Researcher: The target is a DUF3885 domain-containing protein from Cytophagales.

Target sequence: MTVYPSKEWNKAQLKQHLIVIDHHLHEAAFNRNAPYTNVTQSLFIELLSLEGDLLQQAEQAGKRIDFLDEVGSNGKIQDITSLIYSMRQSVYNFNANRHTHENITVLVPDLNHFYGAGNGYFPNGLFFVCDHEDELAFFVGQDRIYFYRHLVRAFNEARTYLLATLNEQ

Starting nanobody, numbered sequentially from its first residue: QVQLVESGGGLVQPGGSLRLSCVDSRSTSSPYDANWYRQAPGKERELVAALYGNGATFYADSVKGRFTISRDNAKNTVYLQMRDLKPEDTAVYYCNLLYGVLDENGPWGQGTQVTVSS

The predicted pose of the binder on its target:
């Protein structure tokens, strides 16, 4: 995965980014009763990018957000930060592959979601398991991320650390 | 002034349990974040547990599996259930309620003393 270094934020820039992420996390598209649409997908992809940038800032400032609870590990995924980076990279690779393979009829991103507890198969053949009745899960390929247990938690841990740490400059 | 009231502390033997409470009588809204901190003599205040408005939680490694943070919105009360208490848990415990994504911690209330001793 390619992660480009970014300039460290000052606290004013942090606050602007926090407001945008917080707004995304409260979008009606993520509510239990919301229909799943292309808007939901776009908001999730944007949220991955925004939280990836936030987690990079937290790591640069001295605290990698590294919890593992219900994070599916593999050779590249070691914690919530690497999960978010990997999912963001998978979306990027889909776009690059689509450009490279011009006579492929459809390069469909393996982006799926499930609200609640259950198991089964998505239309793309991917088997899934979700463990919580009150949770929204997103899948990029085989990688699962929970909305509350993962995205919201990572946001809050990074936010708390960075608000206490970054300079007003 | 802080209008938060922490209560429920006391003297308890190792292995015992206590439930701390935090009330903000000024507010009818759920907080954005609810936090419990503790401070032992001569040490810095440390975050022990957090409950975010969306239900996500955080626990310090030293208390994970033993402490549970929760909220009763009908009573506008935040709780810290402490189980299997150890002498190193001895501290003044402080509640902190935040009502916005940009709020920082403080000002602090009086806290409630927890003493774990045989």
């Amino acid at each position: 995965m390619t992660v480009y270094p970014s300039k460290e934020w000052n606290k004013a820039q942090l606050k602007q980014h926090l407001i945008v992420i917080d707004h995304h996390l409260h979008e009606a598209a993520f509510n239990r009763n919301a229909p799943y649409t292309n808007v939901t997908q776009s908001l999730f992809i944007e949220l991955l990018s925004l939280e990836g940038d936030l987690l990079q800032q937290a790591e640069q400032a001295g605290k990698r957000i590294d919890f593992l609870d219900e994070v599916g590990s593999n050779g590249k995924i070691q914690d919530i930060t690497s999960l978010i980076y990997s999912m963001r990279q998978s979306v990027y690779n889909f776009n690059a592959n689509r450009h490279t393979h011009e006579n492929i009829t459809v390069l469909v991103p393996d982006l799926n979601h499930f609200y609640g507890a259950g198991n089964g198969y998505f239309p793309n053949g991917l088997f899934f398991v979700c463990d919580h009745e009150d949770e929204l899960a997103f899948f990029v390929g085989q990688d699962r991320i929970y909305f509350y247990r993962h995205l919201v938690r990572a946001f809050n841990e990074a936010r708390t650390y960075l608000l206490a740490t970054l300079n007003e400059q | 002034q802080v209008q938060l009231v922490e209560s429920g502390g006391g003297l308890v033997q190792p292995g015992g349990s206590l439930r701390l409470s935090c009330v903000d009588s000024r507010s009818t809204s759920s907080p954005y974040d609810a936090n419990w901190y503790r401070q032992a003599p001569g040490k810095e205040r440390e975050l022990v547990a957090a409950l975010y408005g969306n239900g996500a939680t955080f626990y310090a490694d030293s208390v994970k599996g033993r402490f549970t943070i929760s909220r009763d919105n009908a009573k506008n009360t935040v709780y810290l259930q402490m189980r299997d208490l150890k002498p190193e848990d001895t501290a003044v415990y402080y509640c902190n309620l935040l009502y916005g994504v940009l709020d920082e911690n403080g000002p602090w209330g009086q806290g409630t003393q927890v003493t774990v001793s045989s």

Structures and outcomes alike are computed by a structure prediction model, and no experiment has checked them.

The first variant carries Tyr52 to Asn, in CDR2. The nanobody's Tyr52 makes only slight contact with the target's Asn156. What does the mutation do?

Modeller: The variant comes out behind in the prediction, so the starting design stays the best so far. Asn52 has no reliably predicted position, so its contacts can't be described. The likely reason is that asparagine is smaller and lacks tyrosine's aromatic ring, leaving less surface to offer the target.

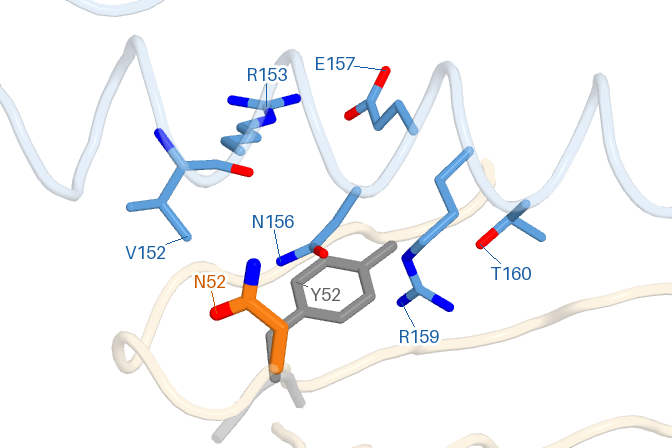
Tyr52 to Asn, with the old side chain gray, the new one orange and target residues including Val152, Arg153 and Asn156 blue; the variant is laid onto the earlier design's pose. Here and below, any dashes link polar atoms that lie close in one sampled model; the text follows the consensus of the predictions, so the two can differ.

Researcher: Next is Phe58 to Arg, also in CDR2. In the starting design, Phe58 has no lasting contact with the target. Does a charged side chain change the outcome?

Modeller: The predicted effect is negative, and the best design so far is unchanged. The model doesn't place Arg58 with confidence either. One plausible problem is charge: the target has arginines at 149 and 153 near this part of CDR2, and another positive side chain would be repelled by them.

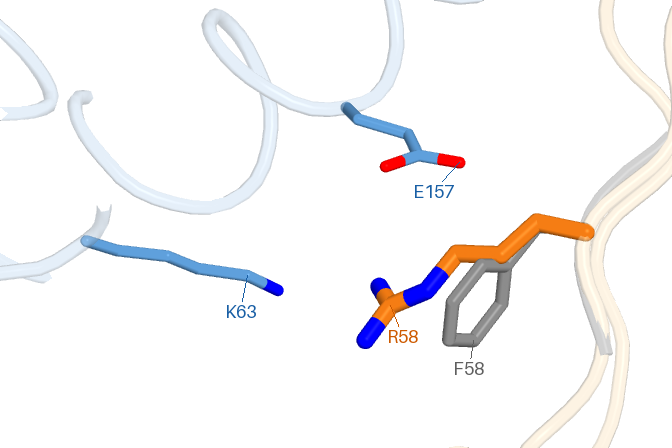
Phe58 to Arg, laid onto the earlier design's pose, with the target's Lys63 and Glu157.

Researcher: The next variant has Tyr32 to Gly in CDR1. Tyr32 hydrogen-bonds to the target's Asp22, and glycine has no side chain to replace it. How does it fare?

Modeller: It comes out ahead in the prediction and becomes the best design so far. Gly32 makes no lasting contact with the target, and the bond to Asp22 is gone. The listed contacts don't explain the gain. Losing a visible hydrogen bond need not make a design worse overall.

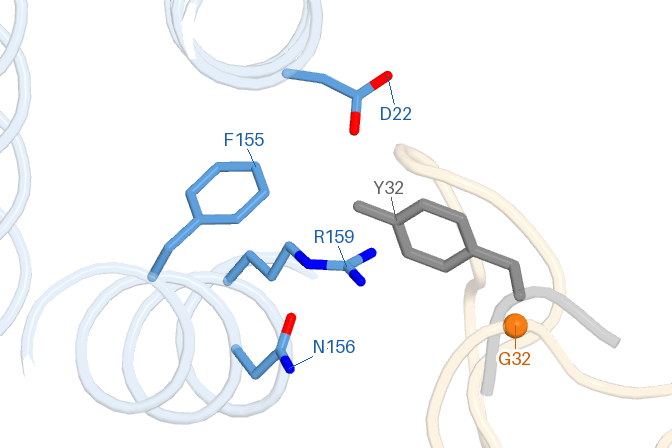
Tyr32 to Gly, near the target's Asp22, Phe155, Asn156 and Arg159.

Researcher: With Gly32 kept, consider Leu98 to Arg in CDR3. Leu98 packs against the target's Asn156. What happens with a long, positive side chain there?

Modeller: Binding is predicted to weaken by a large margin, so the Gly32 design remains the best. Arg98 forms a salt bridge with the target's Asp22 but also sits against Arg159, a like charge. Nearby, the nanobody loses Asp33's hydrogen bond to Asn156 and Gly100's backbone hydrogen bond to Arg159. The likely reason is that one new salt bridge doesn't repay the repulsion and the lost contacts.

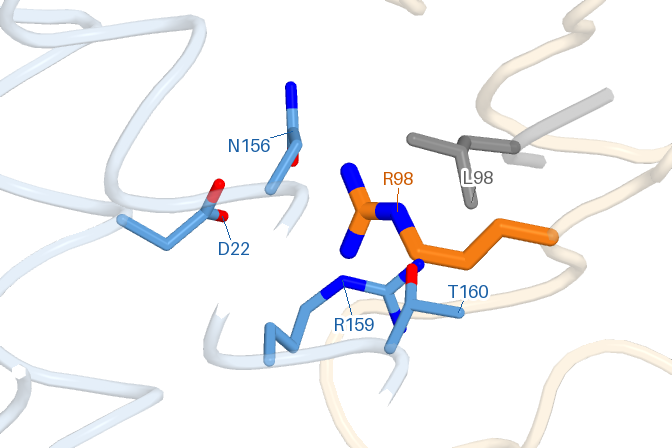
Leu98 to Arg, with the target's Asp22, Asn156, Arg159 and Thr160.

Researcher: Back to position 58, now with Phe58 to Tyr. In the best design so far, Phe58 packs on the target's Asp69 and Arg149. The mutation keeps the ring and adds a hydroxyl. Is that better or worse?

Modeller: Worse: the variant comes out behind, and Phe58 stays. Tyr58 makes only glancing contact with the target's Asp69 and Arg153. The added polar group apparently earns nothing here, perhaps because the bulky ring still fits this spot poorly.

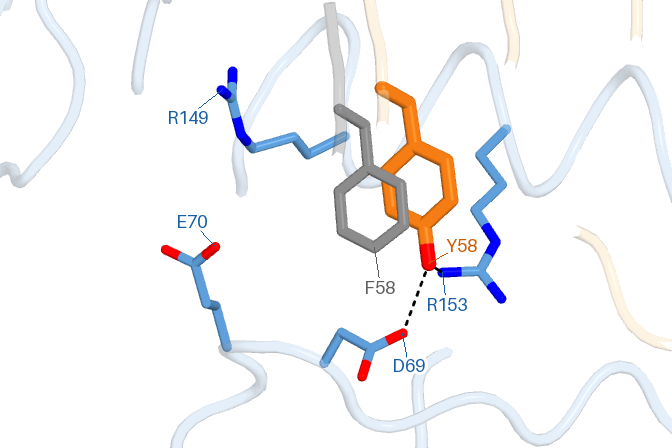
Phe58 to Tyr, with the target's Asp69, Glu70, Arg149 and Arg153.

Researcher: Now three mutations together: Asp33 to Lys in CDR1, Asn54 to Pro in CDR2 and Leu102 to Val in CDR3. Asp33 hydrogen-bonds to the target's Asn156. Asn54 hydrogen-bonds to Tyr148 and packs on it. Leu102 packs on Lys15, Leu18 and Ile19.

Modeller: This variant falls far behind, and the best design so far is unchanged. None of the three new side chains has a trustworthy position. A likely contributor is charge, since Lys33 replaces a negative side chain near the target's Arg153 and Arg159. Because the mutations came together, the loss can't be assigned to any one of them.

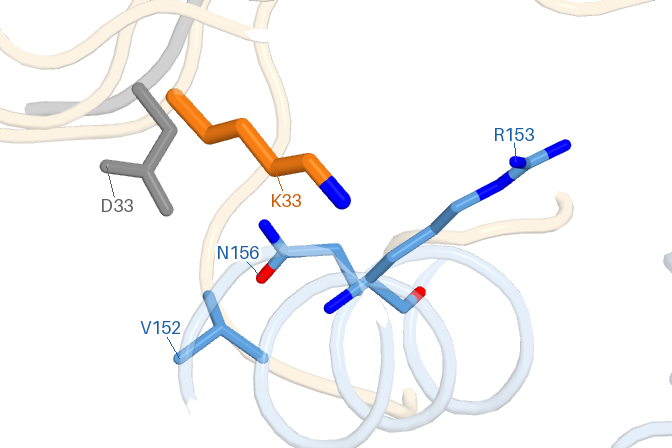
Asp33 to Lys, from the variant that also carries Asn54 to Pro and Leu102 to Val, laid onto the earlier design's pose with the target's Val152, Arg153 and Asn156.

Researcher: What about Val101 to Gly in CDR3? Val101 packs on the target's Leu18, Ile19, Asp22 and Phe155, and its backbone hydrogen-bonds to Arg159.

Modeller: The predicted effect is strongly negative, and Val101 stays. Gly101 isn't confidently placed, so even the backbone bond can't be relied on. Glycine removes the greasy side chain that sits among Leu18, Ile19 and Phe155, which is the likely reason for the drop.

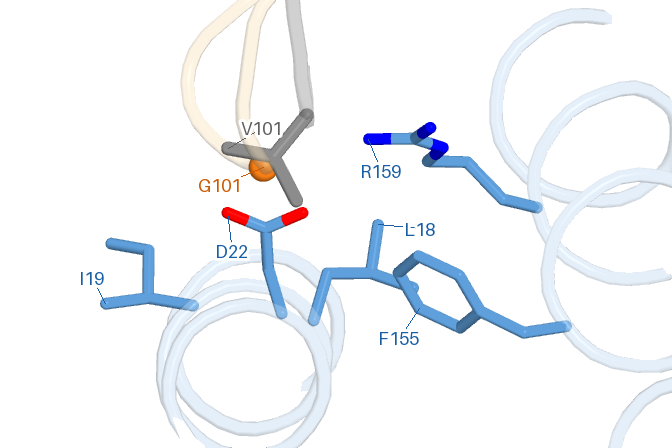
Val101 to Gly, with the target's Leu18, Ile19, Asp22, Phe155 and Arg159.

Researcher: Position 58 again, this time Phe58 to Ser. Phe58 still packs on the target's Asp69 and Arg149, and serine is much smaller and polar.

Modeller: Binding is predicted to strengthen, so the best design so far now carries Gly32 and Ser58. Ser58 still packs on Arg149. Elsewhere, the nanobody's Glu44 gains a salt bridge with the target's Lys63, and Asp61's backbone hydrogen-bonds to Asp69, though the two acidic side chains sit close together. Small size probably helps here: tyrosine is polar too, yet it came out behind.

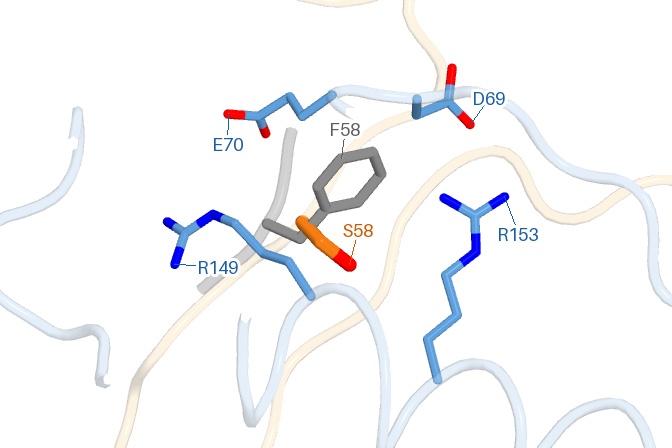
Phe58 to Ser, with the target's Asp69, Glu70, Arg149 and Arg153.

Researcher: Does Leu98 to Arg behave differently on this new background? Leu98 still packs on the target's Asn156.

Modeller: No, it again comes out far behind, and Leu98 stays. This time the model gives Arg98 no dependable position. The likely reason is unchanged: a positive charge is a poor replacement for a greasy side chain close to the target's Arg159.

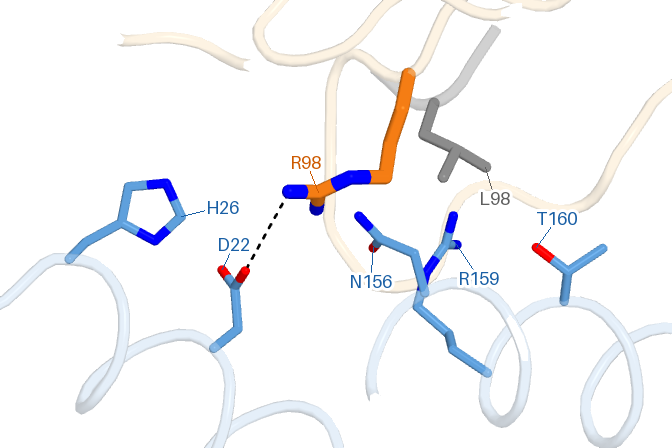
Leu98 to Arg on the Ser58 background, with the target's Asp22, His26, Asn156, Arg159 and Thr160.

Researcher: Next, Tyr52 to Lys in CDR2. Tyr52 now does more than at the start: its side chain hydrogen-bonds to the backbone of the target's Tyr148, and it packs on Tyr148 and Val152.

Modeller: The variant is predicted to bind much more weakly, leaving the best design so far in place. Lys52 has no clear position. Lysine gives up the aromatic ring and brings a positive charge close to the target's Arg153, and either could account for the loss.

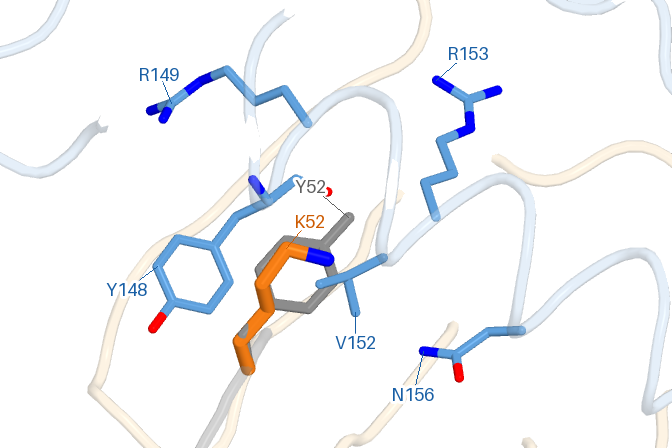
Tyr52 to Lys, laid onto the earlier design's pose with the target's Tyr148, Arg149, Val152, Arg153 and Asn156.

Researcher: And Asn54 to Tyr, its neighbor in CDR2? Asn54 hydrogen-bonds to the target's Tyr148 and packs on it.

Modeller: This one also lands far behind, and Asn54 stays. Tyr54 packs on the target's His26 and Tyr148, so there is contact, but the hydrogen bond to Tyr148 is lost, as is Ser58's packing on Arg149. The larger ring probably disturbs its surroundings more than its extra contact repays.

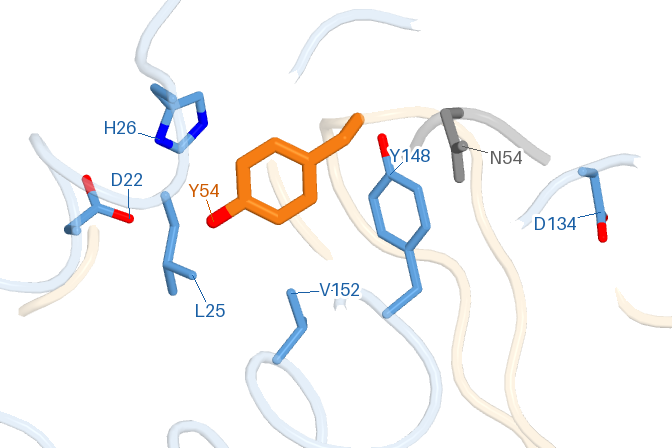
Asn54 to Tyr, with the target's His26, Asp134, Tyr148 and Val152.

Researcher: Ala56 to Tyr puts a large side chain in CDR2 as well. Ala56 packs on the target's Asp134 and Tyr148.

Modeller: It comes out behind, though not by the wide margin seen at 54, and Ala56 is kept. Tyr56 holds both contacts, adds packing on Arg32 and hydrogen-bonds to Arg149. Meanwhile, Tyr52 loses its bond to the backbone of Tyr148, Asn54 no longer packs on Tyr148, and the Glu44 salt bridge with Lys63 disappears. The new bulk seems to gain its contacts at its neighbors' expense.

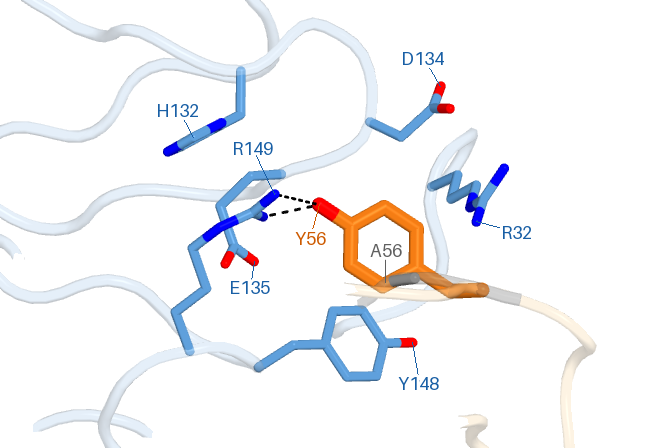
Ala56 to Tyr, with the target's Arg32, Asp134, Tyr148 and Arg149.

Researcher: Leu98 to Val is a gentler change, still greasy but shorter. Leu98's contact is the packing on the target's Asn156.

Modeller: Even so, the predicted effect is strongly negative, and Leu98 remains. Val98 packs on the target's Arg159 instead of Asn156, and Gly100's backbone hydrogen bond to Arg159 is lost. Valine's shorter reach is the likely cause, so greasiness alone isn't enough here.

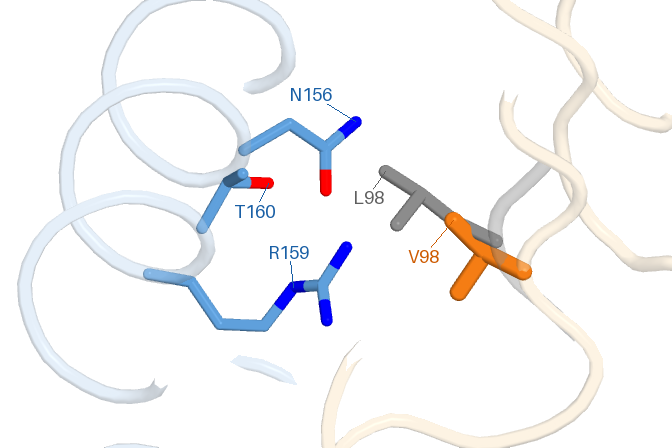
Leu98 to Val, with the target's Asn156, Arg159 and Thr160.

Researcher: Then Tyr52 to Trp, which keeps an aromatic ring. Tyr52 still bonds to the backbone of the target's Tyr148 and packs on Tyr148 and Val152.

Modeller: The variant comes out far behind, and Tyr52 stays. Trp52 can't be placed with confidence. Tryptophan is bulkier than tyrosine, and that extra size may not fit, so an aromatic ring by itself doesn't satisfy this position.

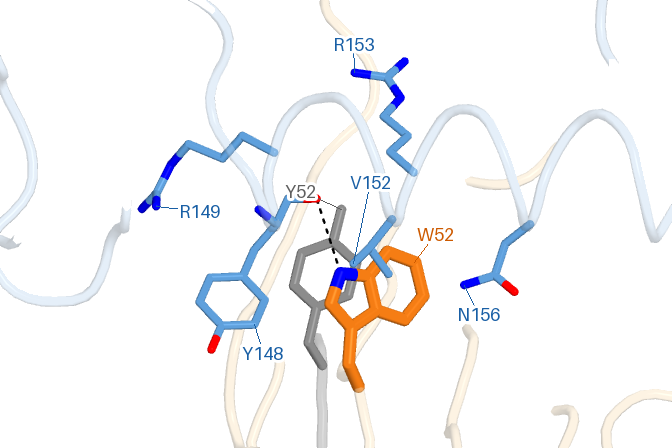
Tyr52 to Trp, with the target's Tyr148, Arg149, Val152, Arg153 and Asn156.

Researcher: Another set of three: Gly32 to Tyr in CDR1, Thr57 to Ile in CDR2 and Leu98 to Arg in CDR3. Gly32 has no lasting contact, Thr57's backbone hydrogen-bonds to the target's Arg149, and Leu98 packs on Asn156.

Modeller: Binding is predicted to weaken greatly, so the best design so far holds. The whole pose shifts. Tyr32 regains its bond to the target's Asp22, and Asp33 forms a salt bridge with Arg159. Ile57 has no steady contact, while Arg98 hydrogen-bonds to Thr160 but crowds Arg159. That like-charge clash probably contributes, as Arg98 alone also fell far behind, but the shares of the other two are unknown.

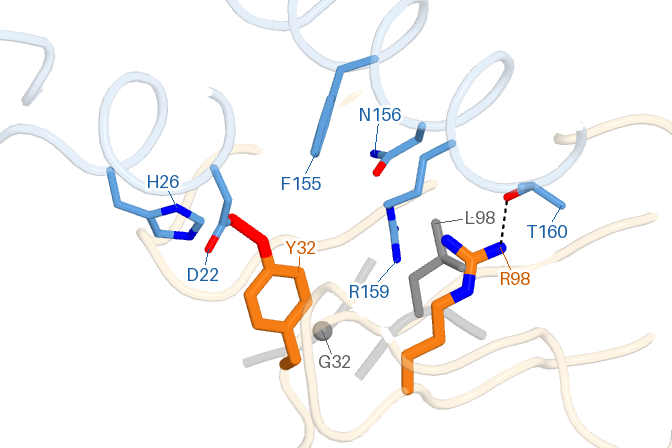
Leu98 to Arg and Gly32 to Tyr, from the variant that also carries Thr57 to Ile, with the target's Asp22, His26, Asn156, Arg159 and Thr160.

Researcher: One more set: Gly32 to Tyr and Asp33 to Glu in CDR1, with Gly55 to Gln in CDR2. Gly32 has no lasting contact, Asp33 hydrogen-bonds to the target's Asn156, and Gly55 only grazes Asp134.

Modeller: This variant comes out ahead and becomes the best design so far. The pose shifts again. Tyr32 hydrogen-bonds to the target's Asp22 and packs on Arg159, Glu33 forms a salt bridge with Arg159, and Gln55 hydrogen-bonds to Tyr148. Tyr52 gives up its bond to the backbone of Tyr148 but packs on Arg153 and Asn156. The gain plausibly comes from better-matched charge and polarity, though no single mutation can take the credit.

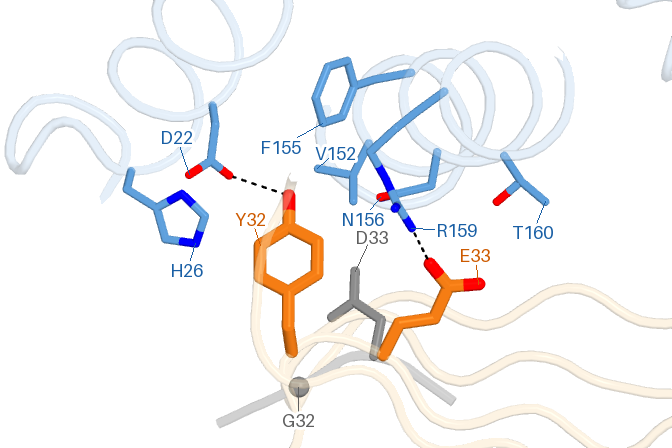
Gly32 to Tyr and Asp33 to Glu, from the variant that also carries Gly55 to Gln, with the target's Asp22, Val152, Phe155, Asn156 and Arg159.

Researcher: Which design is the overall best, then?

Modeller: That last one. It is predicted to bind far better than the start, from which it differs by Asp33 to Glu, Gly55 to Gln and Phe58 to Ser, with Tyr32 restored.

Final nanobody: QVQLVESGGGLVQPGGSLRLSCVDSRSTSSPYEANWYRQAPGKERELVAALYGNQATSYADSVKGRFTISRDNAKNTVYLQMRDLKPEDTAVYYCNLLYGVLDENGPWGQGTQVTVSS

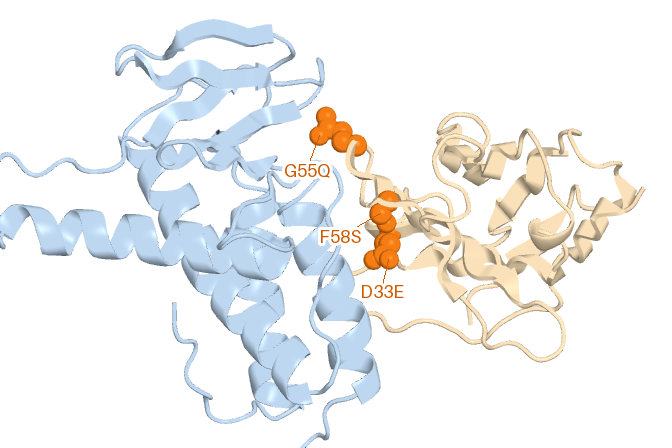
The whole final complex, with the target pale blue, the nanobody pale orange and the side chains that differ from the start shown as orange spheres.

Researcher: What does this target want from a binder?

Modeller: The predictions favor a greasy CDR3 center with charged and polar contacts around it. Val101 sits against the target's Leu18 and Phe155, and cutting it to glycine costs a lot. Leu102 packs on Lys15, Leu18 and Ile19, but it was changed only alongside others, so its own weight is unknown. Leucine is favored at 98, where arginine and the shorter valine both fall far behind.

Around that center, charges should be opposite. In the final design, Glu33 pairs with the target's Arg159, Glu104 with Lys11 and Lys64 with Asp69. Avoid adding positive charge near Arg153 and Arg159.

In CDR2, keep tyrosine at 52, since asparagine, lysine and tryptophan all come out behind. Position 58 favors small serine over phenylalanine, tyrosine or arginine. Large tyrosines at 54 and 56 are also disfavored. A polar side chain that reaches the target's Tyr148 looks useful, as Asn54 does in earlier designs and Gln55 in the final one, though Gln55 was never tested alone.

Position 32 stays open: glycine beats tyrosine in the starting design, yet tyrosine returns in the best one alongside two other mutations.